# A minibinder against a DUF192 domain-containing protein

The target was a DUF192 domain-containing protein from Methylomonas.

Target sequence: MALWVSVAADRDSRERGLMHRRELGRREGMLFVYPSARRISIWMKNTLLPLDVLFLDDSGRVVAILDNLPPCRRDPCRVYQMARATKYMLEVNAGFAADNGISIGQALALPEVPYVEE

Starting binder sequence: MEKKKIERMVIKVVADSKGKVSVATYIEYKKPGSTDIYRIIKIVYTNNPKGTEEALKEAKREALEFLEEAGFDIENAKKEFDEALKEL

Predicted starting complex, target first:
């Protein structure tokens, strides 16, 4: 399976994420990159598509999956905070992890991403 | 018609003892008429390939097909891919 991801490596792009997107191709996603590992908090505010969210450690291993997060069009929106600190988060269409046999512990190739900002 | 130009490409490969191979192609590019740098990553996933070389051939083929359809200069993309492979 092949996946093309755009990169969100600064505060503005991470906060915007996939908000307002009406379409996300079955092979598209967004990789969120932080300068250091932290307990990431996310929400689905203004996110119109259901998503799978994969959390990756420094070596690209999947350490947590939030599957089938529902859209949130109006306040209040649920906040999801991870128990483990991670540096990478991958957002894809809901069902992607199951359809592709992606499970916790699996390694994905992740290149070093330059120009990462707080 | 002006085409997107790749500014930088890096390839990363991860293989495990269970026969799964993941290949990531990191691309920085410019759009015609812009000085902004855009970034995209291709992640390819091969269960039980006949070695890492097969996984890399698949990743190259899929990346070039996508890049051509996405309006990239394909001769530039081929050159950048081949150069990035030398760094593995």
């Amino acid at each position: 399976m092949a996946l093309w991801v755009s990169v969100a490596a600064d505060r503005d792009s991470r906060e915007r994420g996939l908000m307002h997107r009406r379409e996300l191709g079955r092979r598209e996603g967004m990789l969120f990159v932080y300068p250091s590992a932290r307990r990431i908090s996310i929400w689905m505010k203004n996110t119109l598509l259901p998503l799978d969210v994969l959390f990756l450690d420094d070596s690209g291993r999947v350490v947590a999956i939030l599957d089938n997060l529902p859209p949130c069009r109006r306040d209040p929106c649920r906040v999801y905070q991870m128990a483990r600190a991670t540096k990478y988060m991958l957002e894809v269409n809901a069902g992607f992890a199951a359809d592709n046999g992606i499970s916790i512990g699996q390694a994905l190739a992740l290149p070093e991403v330059p120009y990462v900002e707080e | 018609m002006e085409k997107k130009k790749i500014e930088r490409m890096v390839i990363k490969v991860v293989a495990d003892s269970k026969g799964k191979v993941s290949v990531a192609t990191y691309i920085e590019y410019k759009k015609p008429g812009s000085t902004d740098i855009y970034r995209i990553i291709k992640i390819v996933y091969t269960n039980n390939p006949k070695g890492t070389e097969e996984a890399l051939k698949e990743a190259k083929r899929e990346a070039l097909e996508f890049l051509e359809e996405a309006g990239f200069d394909i001769e530039n993309a081929k050159k950048e891919f081949d150069e990035a492979l030398k760094e593995l």

All structures and binding effects described here were predicted by computation, and none was measured in a laboratory.

## Candidate 1

When K to G at position 12 and E to Q at position 62 were introduced into the starting design, predicted binding was greatly weakened. Binder K12, on the first strand, had lain against target A109 and L110 and hydrogen-bonded to the L110 backbone, while E62, on the helix, had formed a salt bridge with target R27. Glycine removes a side chain and tends to destabilize strands, and glutamine removes the charge. The candidate could not be placed reliably on the target, and either replacement might have been responsible.

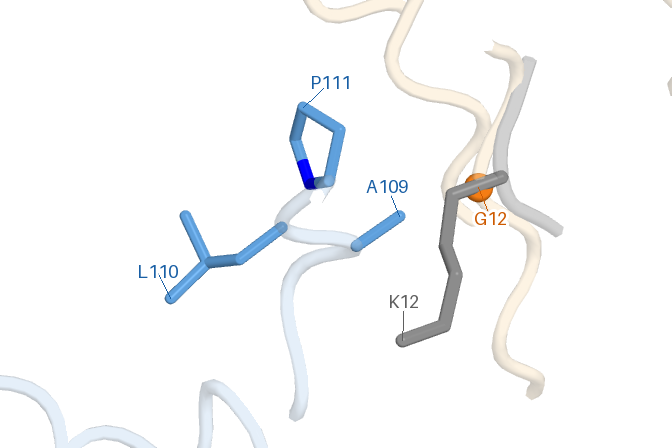
K to G at binder position 12 beside target A109, L110 and P111, with the old side chain gray, the new one orange and target residues blue. Each close-up shows one of several predicted models, with close polar atoms joined by dashes; the discussion ignores those that don't recur across predictions.

## Candidate 2

Adopting R to Y at position 39 and F to K at position 66 was predicted to leave the target far more weakly held. Binder R39, on the third strand, had touched target V7 and hydrogen-bonded to the P114 backbone. F66, on the helix, had rested against target W4, an aromatic pairing that lysine would imitate poorly. No dependable pose emerged to tell the two effects apart.

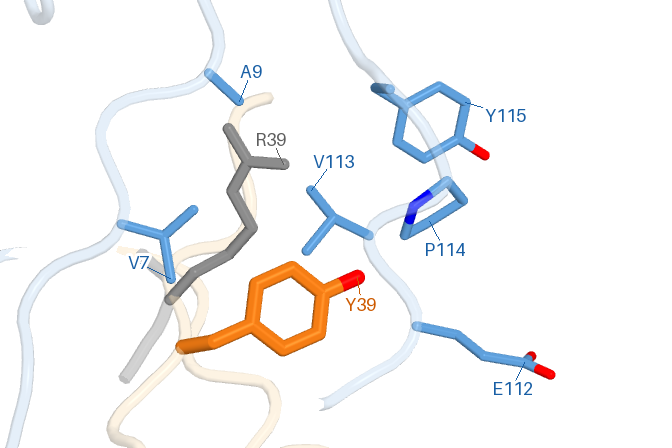
R to Y at binder position 39, near target V7, P114 and Y115.

## Candidate 3

The candidate with V to W at position 14 and K to Q at position 20 was expected to bind far more weakly than the starting design. Binder V14 had sat against target A109, whereas K20 only grazed target G101 and Q106. Crowding by tryptophan was a plausible cause, but the pose was uncertain and neither replacement was tried alone.

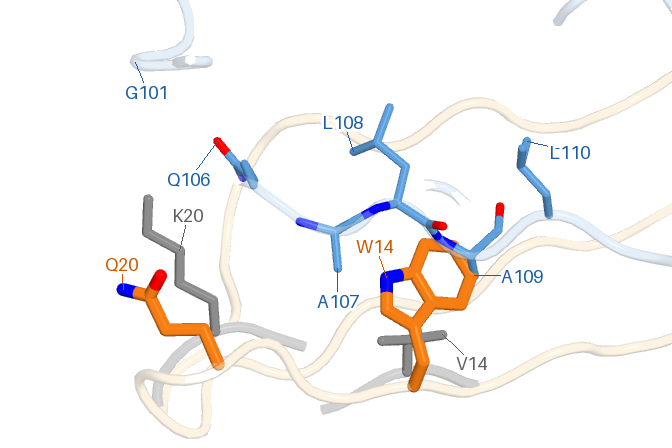
V to W at binder position 14 and K to Q at position 20, laid onto the earlier design's pose, near target G101, Q106 and A109.

## Candidate 4

With K to R at position 42, predicted affinity rose sharply, and this candidate became the best design so far. Both side chains reached from the third strand to target W4. Arginine's flat, charged tip can stack on a tryptophan ring, which may have suited the site better, although the contacts alone did not explain the gain. The salt bridge from binder E62 to target R27 disappeared, so it was apparently dispensable.

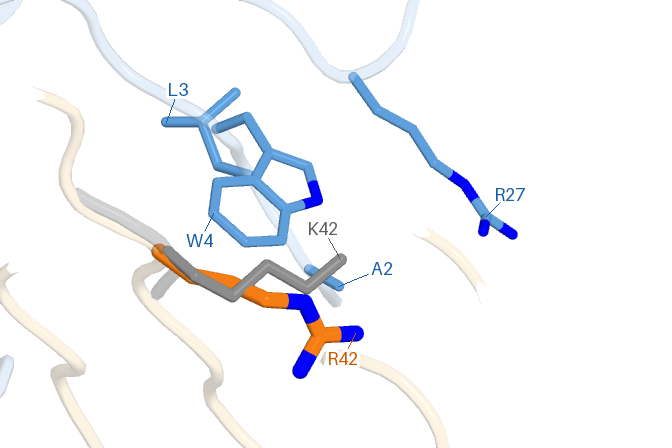
K to R at binder position 42, near target A2, L3 and W4.

## Candidate 5

With Y to L at position 26 and I to T at position 43 installed, the model indicated a far poorer binder than the best design so far. Binder Y26, on the second strand, had covered target P111 and P114, but leucine reached only P111. T43 kept the backbone hydrogen bond to target L3 and also touched that residue, while binder I41 lost its packing against target V5. Both the missing ring and the more polar residue at 43 could have hurt on this greasy surface.

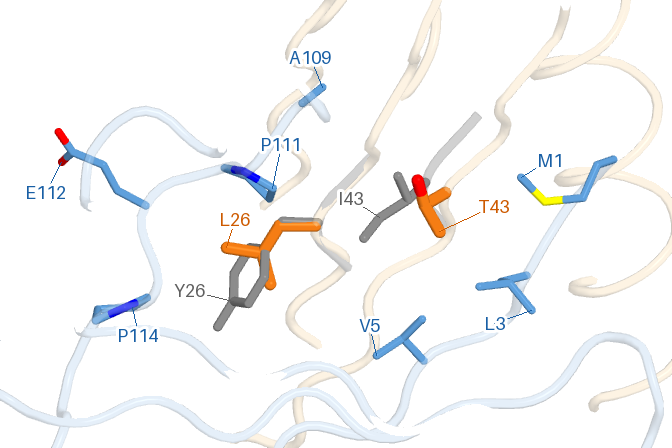
Y to L at binder position 26 and I to T at position 43, near target L3, V5, P111 and P114.

## Candidate 6

After R to P at position 39, the modelled interaction was essentially undisturbed, and the best design so far was retained. Proline still touched target V7 but gave up the hydrogen bond to the backbone of target P114. That bond therefore seemed to contribute little, and the loss of arginine alone was unlikely to explain candidate 2.

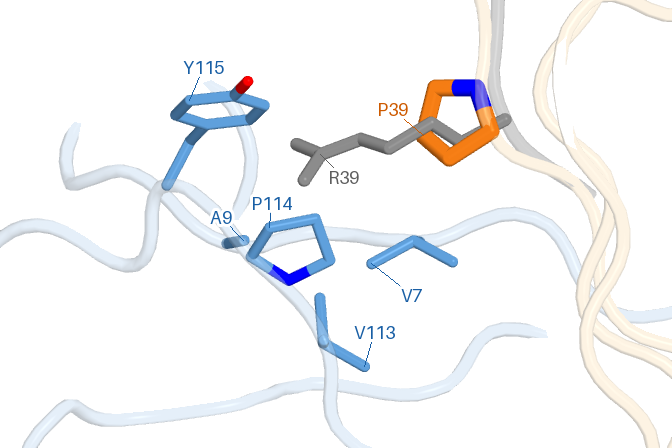
R to P at binder position 39, near target V7, A9 and P114.

## Candidate 7

When V to L at position 14 was introduced, predicted binding was weakened. Leucine kept the contact with target A109 and added A107, while binder K12 gained target P111, so lost contacts could not account for the result. Valine's branched shape may simply have suited the strand better, a reading consistent with the tryptophan in candidate 3.

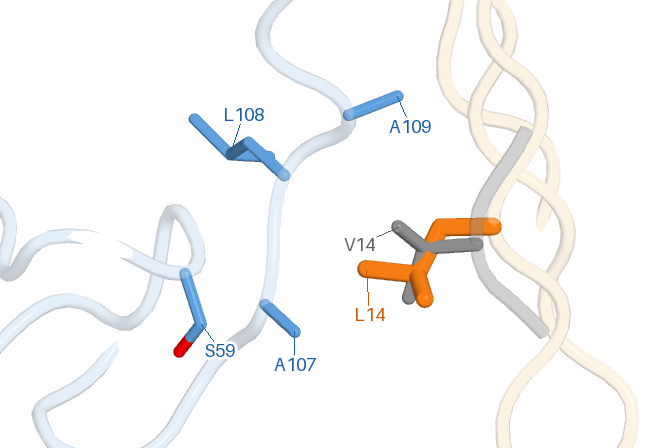
V to L at binder position 14, near target A107, L108 and A109.

## Candidate 8

Adopting S to D at position 22 was predicted to loosen the hold on the target greatly. Binder S22, on the second strand, had nestled against target L108 and A109 and hydrogen-bonded to the A109 backbone. Aspartate made no lasting contact, and the binder took up a different pose. A negative charge probably fitted badly beside nonpolar side chains and backbone carbonyls.

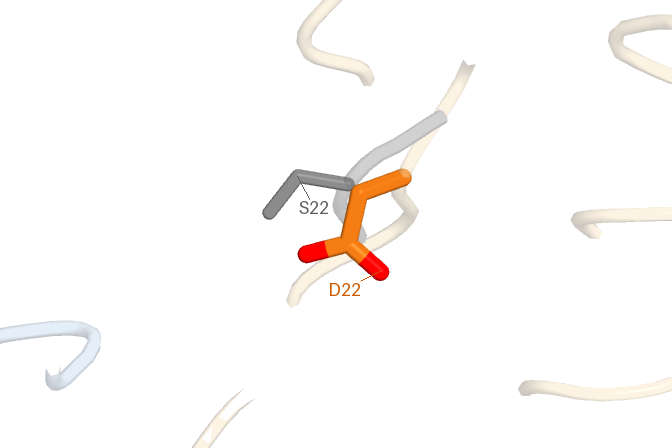
S to D at binder position 22, with the old binder laid onto the new pose and no target residue close enough to draw.

## Candidate 9

The candidate with Y to E at position 26 was expected to bind far more weakly than the best design so far, and it had no trustworthy pose. Tyrosine had offered a flat face to target P111 and P114, whereas glutamate brought a negative charge near those prolines and target E112. Together with candidate 5, this suggested that the aromatic ring mattered.

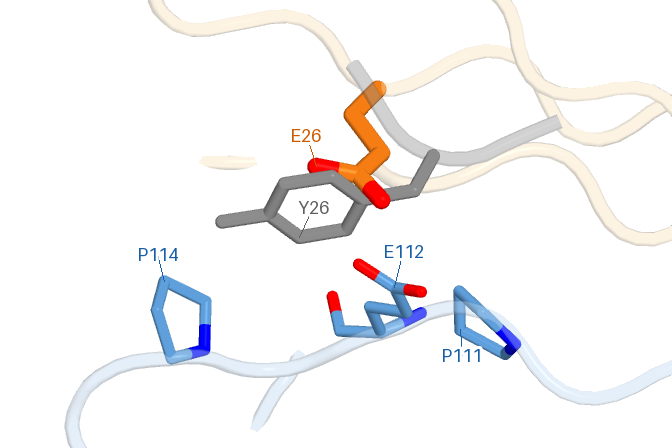
Y to E at binder position 26, near target P111, E112 and P114.

## Candidate 10

With A to M at position 24 and I to W at position 41, predicted affinity stayed about where it was, and neither replacement was kept. Binder M24 extended its reach from target A109 to L110 and P111. W41 preserved the backbone hydrogen bond to target V5 and still touched V7 and P111, but no longer packed against V5.

The pose shifted. Binder K12 gained a salt bridge with target E112, and I40 and R42 reached target V5 and A2, respectively. Meanwhile binder V14 left target A109, and S22 lost its L108 contact and its hydrogen bond to A109. The gains and losses may have cancelled.

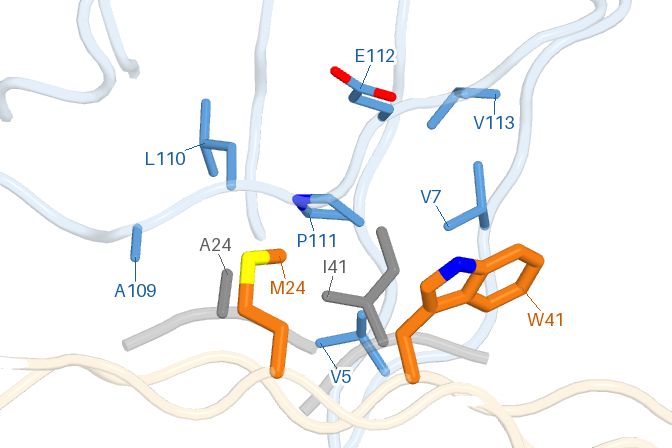
A to M at binder position 24 and I to W at position 41, near target V5, V7, L110 and P111.

## Candidate 11

With I to A at position 27 and Y to H at position 45 installed, the binder was predicted to be far inferior. Binder I27 had leaned on target W4. Y45, in the loop after the third strand, had touched target M1, Q106 and L108, with hydrogen bonds to Q106 and the M1 backbone. Both replacements reduced nonpolar surface, but no reliable pose showed which mattered more.

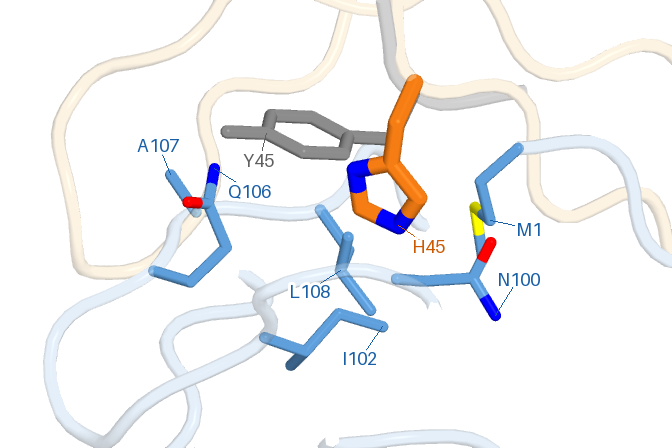
Y to H at binder position 45, laid onto the earlier design's pose, near target M1, Q106 and L108.

## Candidate 12

After A to W at position 24 and R to V at position 42, the modelled interaction was severely undermined. Tryptophan put a rigid ring where binder A24 had met target A109, and valine removed the arginine from target W4. Crowding, the lost arginine or both could have left this candidate without a convincing pose.

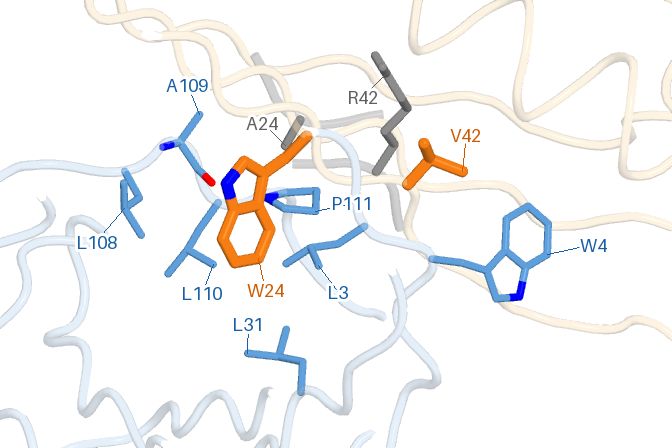
A to W at binder position 24 and R to V at position 42, near target W4, A109, L110 and P111.

## Candidate 13

When A to D at position 24 and F to H at position 66 were introduced, predicted binding was greatly weakened, and the pose became uncertain. Aspartate set a charge against the nonpolar stretch around target A109, and histidine gave target W4 a smaller, more polar partner. As in candidate 2, a polar residue at binder position 66 accompanied a large loss, but again it was not tried alone.

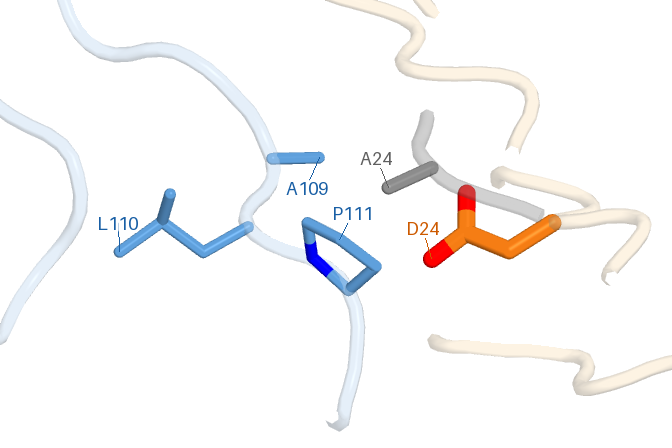
A to D at binder position 24, near target A109, L110 and P111.

## Candidate 14

Adopting I to A at position 41 and A to K at position 70 was predicted to tighten the hold on the target greatly, and this became the best design so far. Binder A41 kept the backbone hydrogen bond to target V5 and the contact with P111, but shed the packing against V5 and V7. On the helix, where A70 had made no lasting contact, K70 formed a salt bridge with target E28.

Binder R8 also gained target P114, and K12 gained P111 and E112, while S22 let go of L108 and A109. The smaller residue may have let the strands settle differently, and the salt bridge may have anchored the helix, but neither could be credited separately.

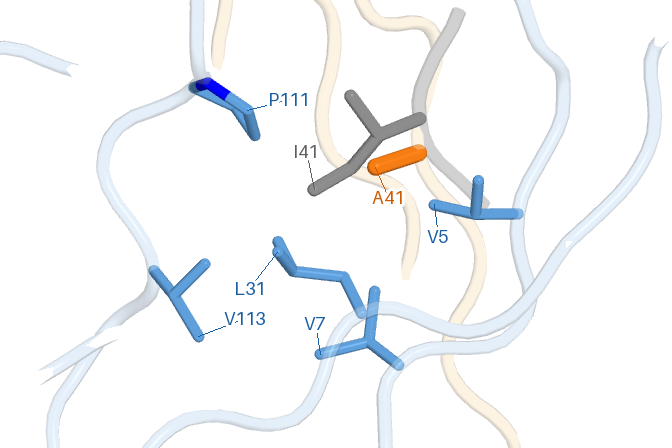
I to A at binder position 41, near target V5, V7 and P111.

## Candidate 15

The candidate with R to P at position 39 and I to L at position 40 was expected to bind on par with the new best design so far, and it was not kept. Proline preserved the packing and backbone hydrogen bond that R39 now made with target V7, while L40 retained target W4 but lost V5. Among other adjustments, binder I43 exchanged target L31 and L108 for L3 and L90. As in candidate 6, arginine seemed unnecessary at position 39.

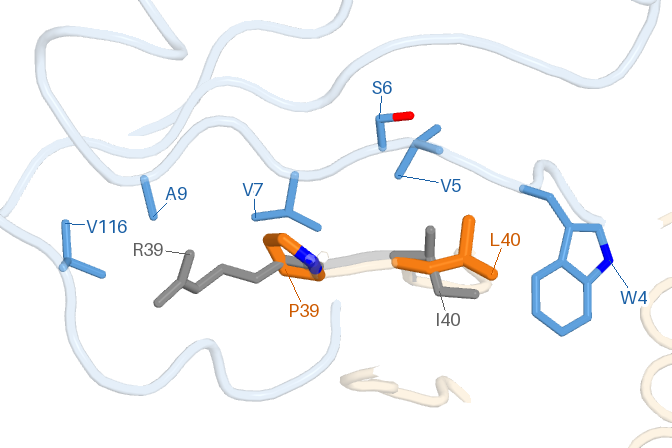
R to P at binder position 39 and I to L at position 40, near target W4, V5 and V7.

## Candidate 16

With I to L at position 40 and Y to I at position 45, predicted affinity hardly moved, and the best design so far stood. Binder L40 again touched target W4 without V5. I45 lost tyrosine's contacts with target A2, F96 and N100, but kept M1, L3, I102 and L108, along with the backbone-mediated hydrogen bonds to M1 and Q106. A nonpolar side chain seemed sufficient here, although new hydrogen bonds from binder R39 to target P114 and Y115 may have compensated.

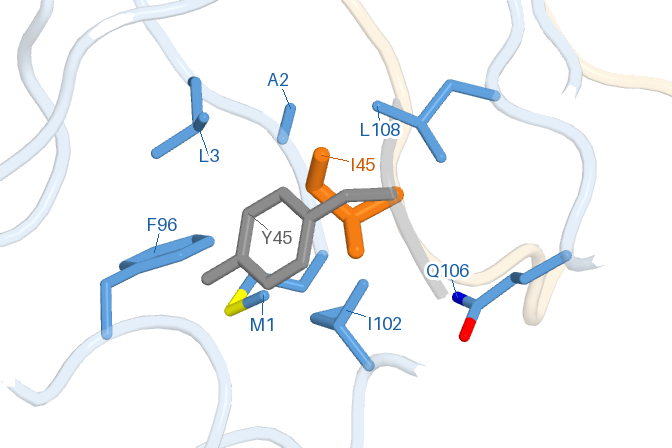
Y to I at binder position 45, near target M1, L3, F96, I102 and L108.

## Candidate 17

With A to Q at position 41 and R to Q at position 42 installed, the model indicated a far poorer binder. Binder Q41 kept its backbone bond to target V5 but lost P111, and Q42 kept target W4 but lost A2. Binder S22 returned to target L108 and A109, while R8 and K12 lost P114 and E112, respectively. A polar group at 41, the missing charge at 42 or both may have been the cause.

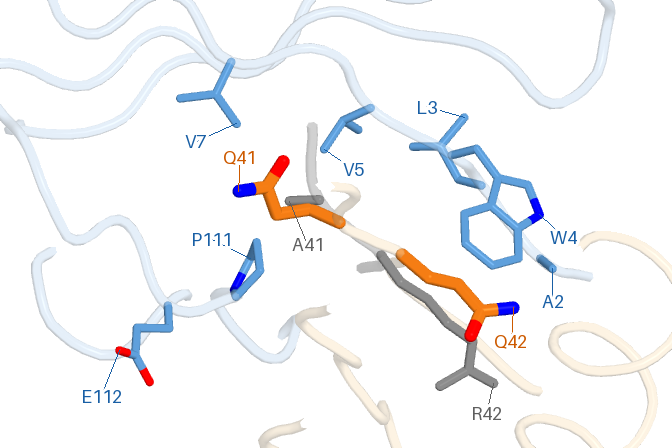
A to Q at binder position 41 and R to Q at position 42, near target A2, W4, V5 and P111.

## Candidate 18

After R to M at position 42 and Y to I at position 45, the modelled interaction was undermined. Binder M42 touched target W4 but not A2. I45 kept its backbone bond to target M1 but packed only against M1 and L108, and binder S22 again returned to target L108 and A109. Since I45 had been tolerated in candidate 16, the methionine was the likelier cause.

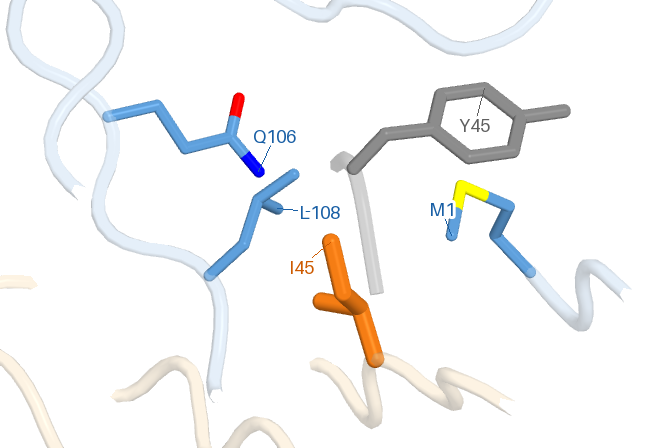
Y to I at binder position 45, with the old binder laid onto the new pose, near target M1, Q106 and L108.

## Candidate 19

When R to M at position 42 was introduced alone, predicted binding was weakened. Methionine touched target A2 and W4 just as arginine had, although binder K12 lost target P111 and E112, and I40 lost V5. Covering W4 was apparently not enough. Because lysine had also fared worse, arginine's flat shape and its charge probably both mattered.

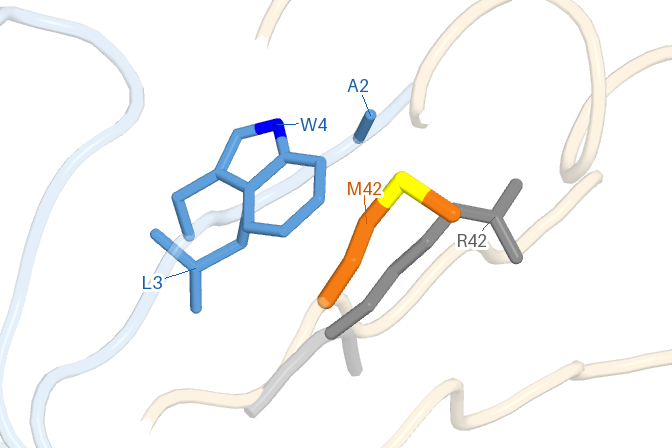
R to M at binder position 42, near target A2, L3 and W4.

## The best design and what the target favored

Candidate 14 was the best overall, carrying K to R at position 42, I to A at position 41 and A to K at position 70. It had a confidently modelled interface and was predicted to bind far better than the starting design.

Final binder sequence: MEKKKIERMVIKVVADSKGKVSVATYIEYKKPGSTDIYRIARIVYTNNPKGTEEALKEAKREALEFLEEKGFDIENAKKEFDEALKEL

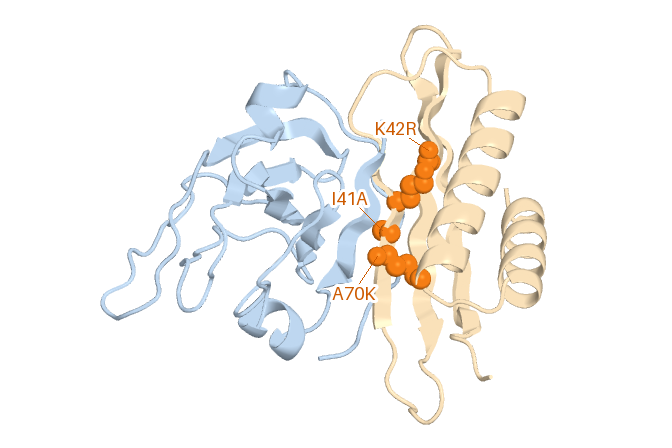
The whole final complex, with the target pale blue, the binder pale orange and the side chains that differ from the start as orange spheres.

The predictions favored a binder whose third strand paired with the target's first, with backbone hydrogen bonds from binder positions 39, 41, 43 and 45 to target V7, V5, L3 and M1. Target W4 was surrounded by binder I27, I40, R42, A63 and F66, and arginine at 42 was the clearest single preference. Alanine at 41 and lysine at 70, facing target E28, were favored as a pair.

Along target L108 to P114, the predictions favored valine at binder position 14 and an aromatic ring at 26, with I43 providing nonpolar packing and K12 reaching target E112. Position 39 accepted proline, 40 accepted leucine, and 45 accepted isoleucine alongside that leucine.

The predictions argued against acidic residues at binder positions 22 and 26, larger residues at 14, and giving up arginine at 42. Glycine at 12, aspartate or tryptophan at 24, alanine at 27, and more polar residues at 41, 43, 45 or 66 also looked unfavorable, though each was seen only alongside another replacement.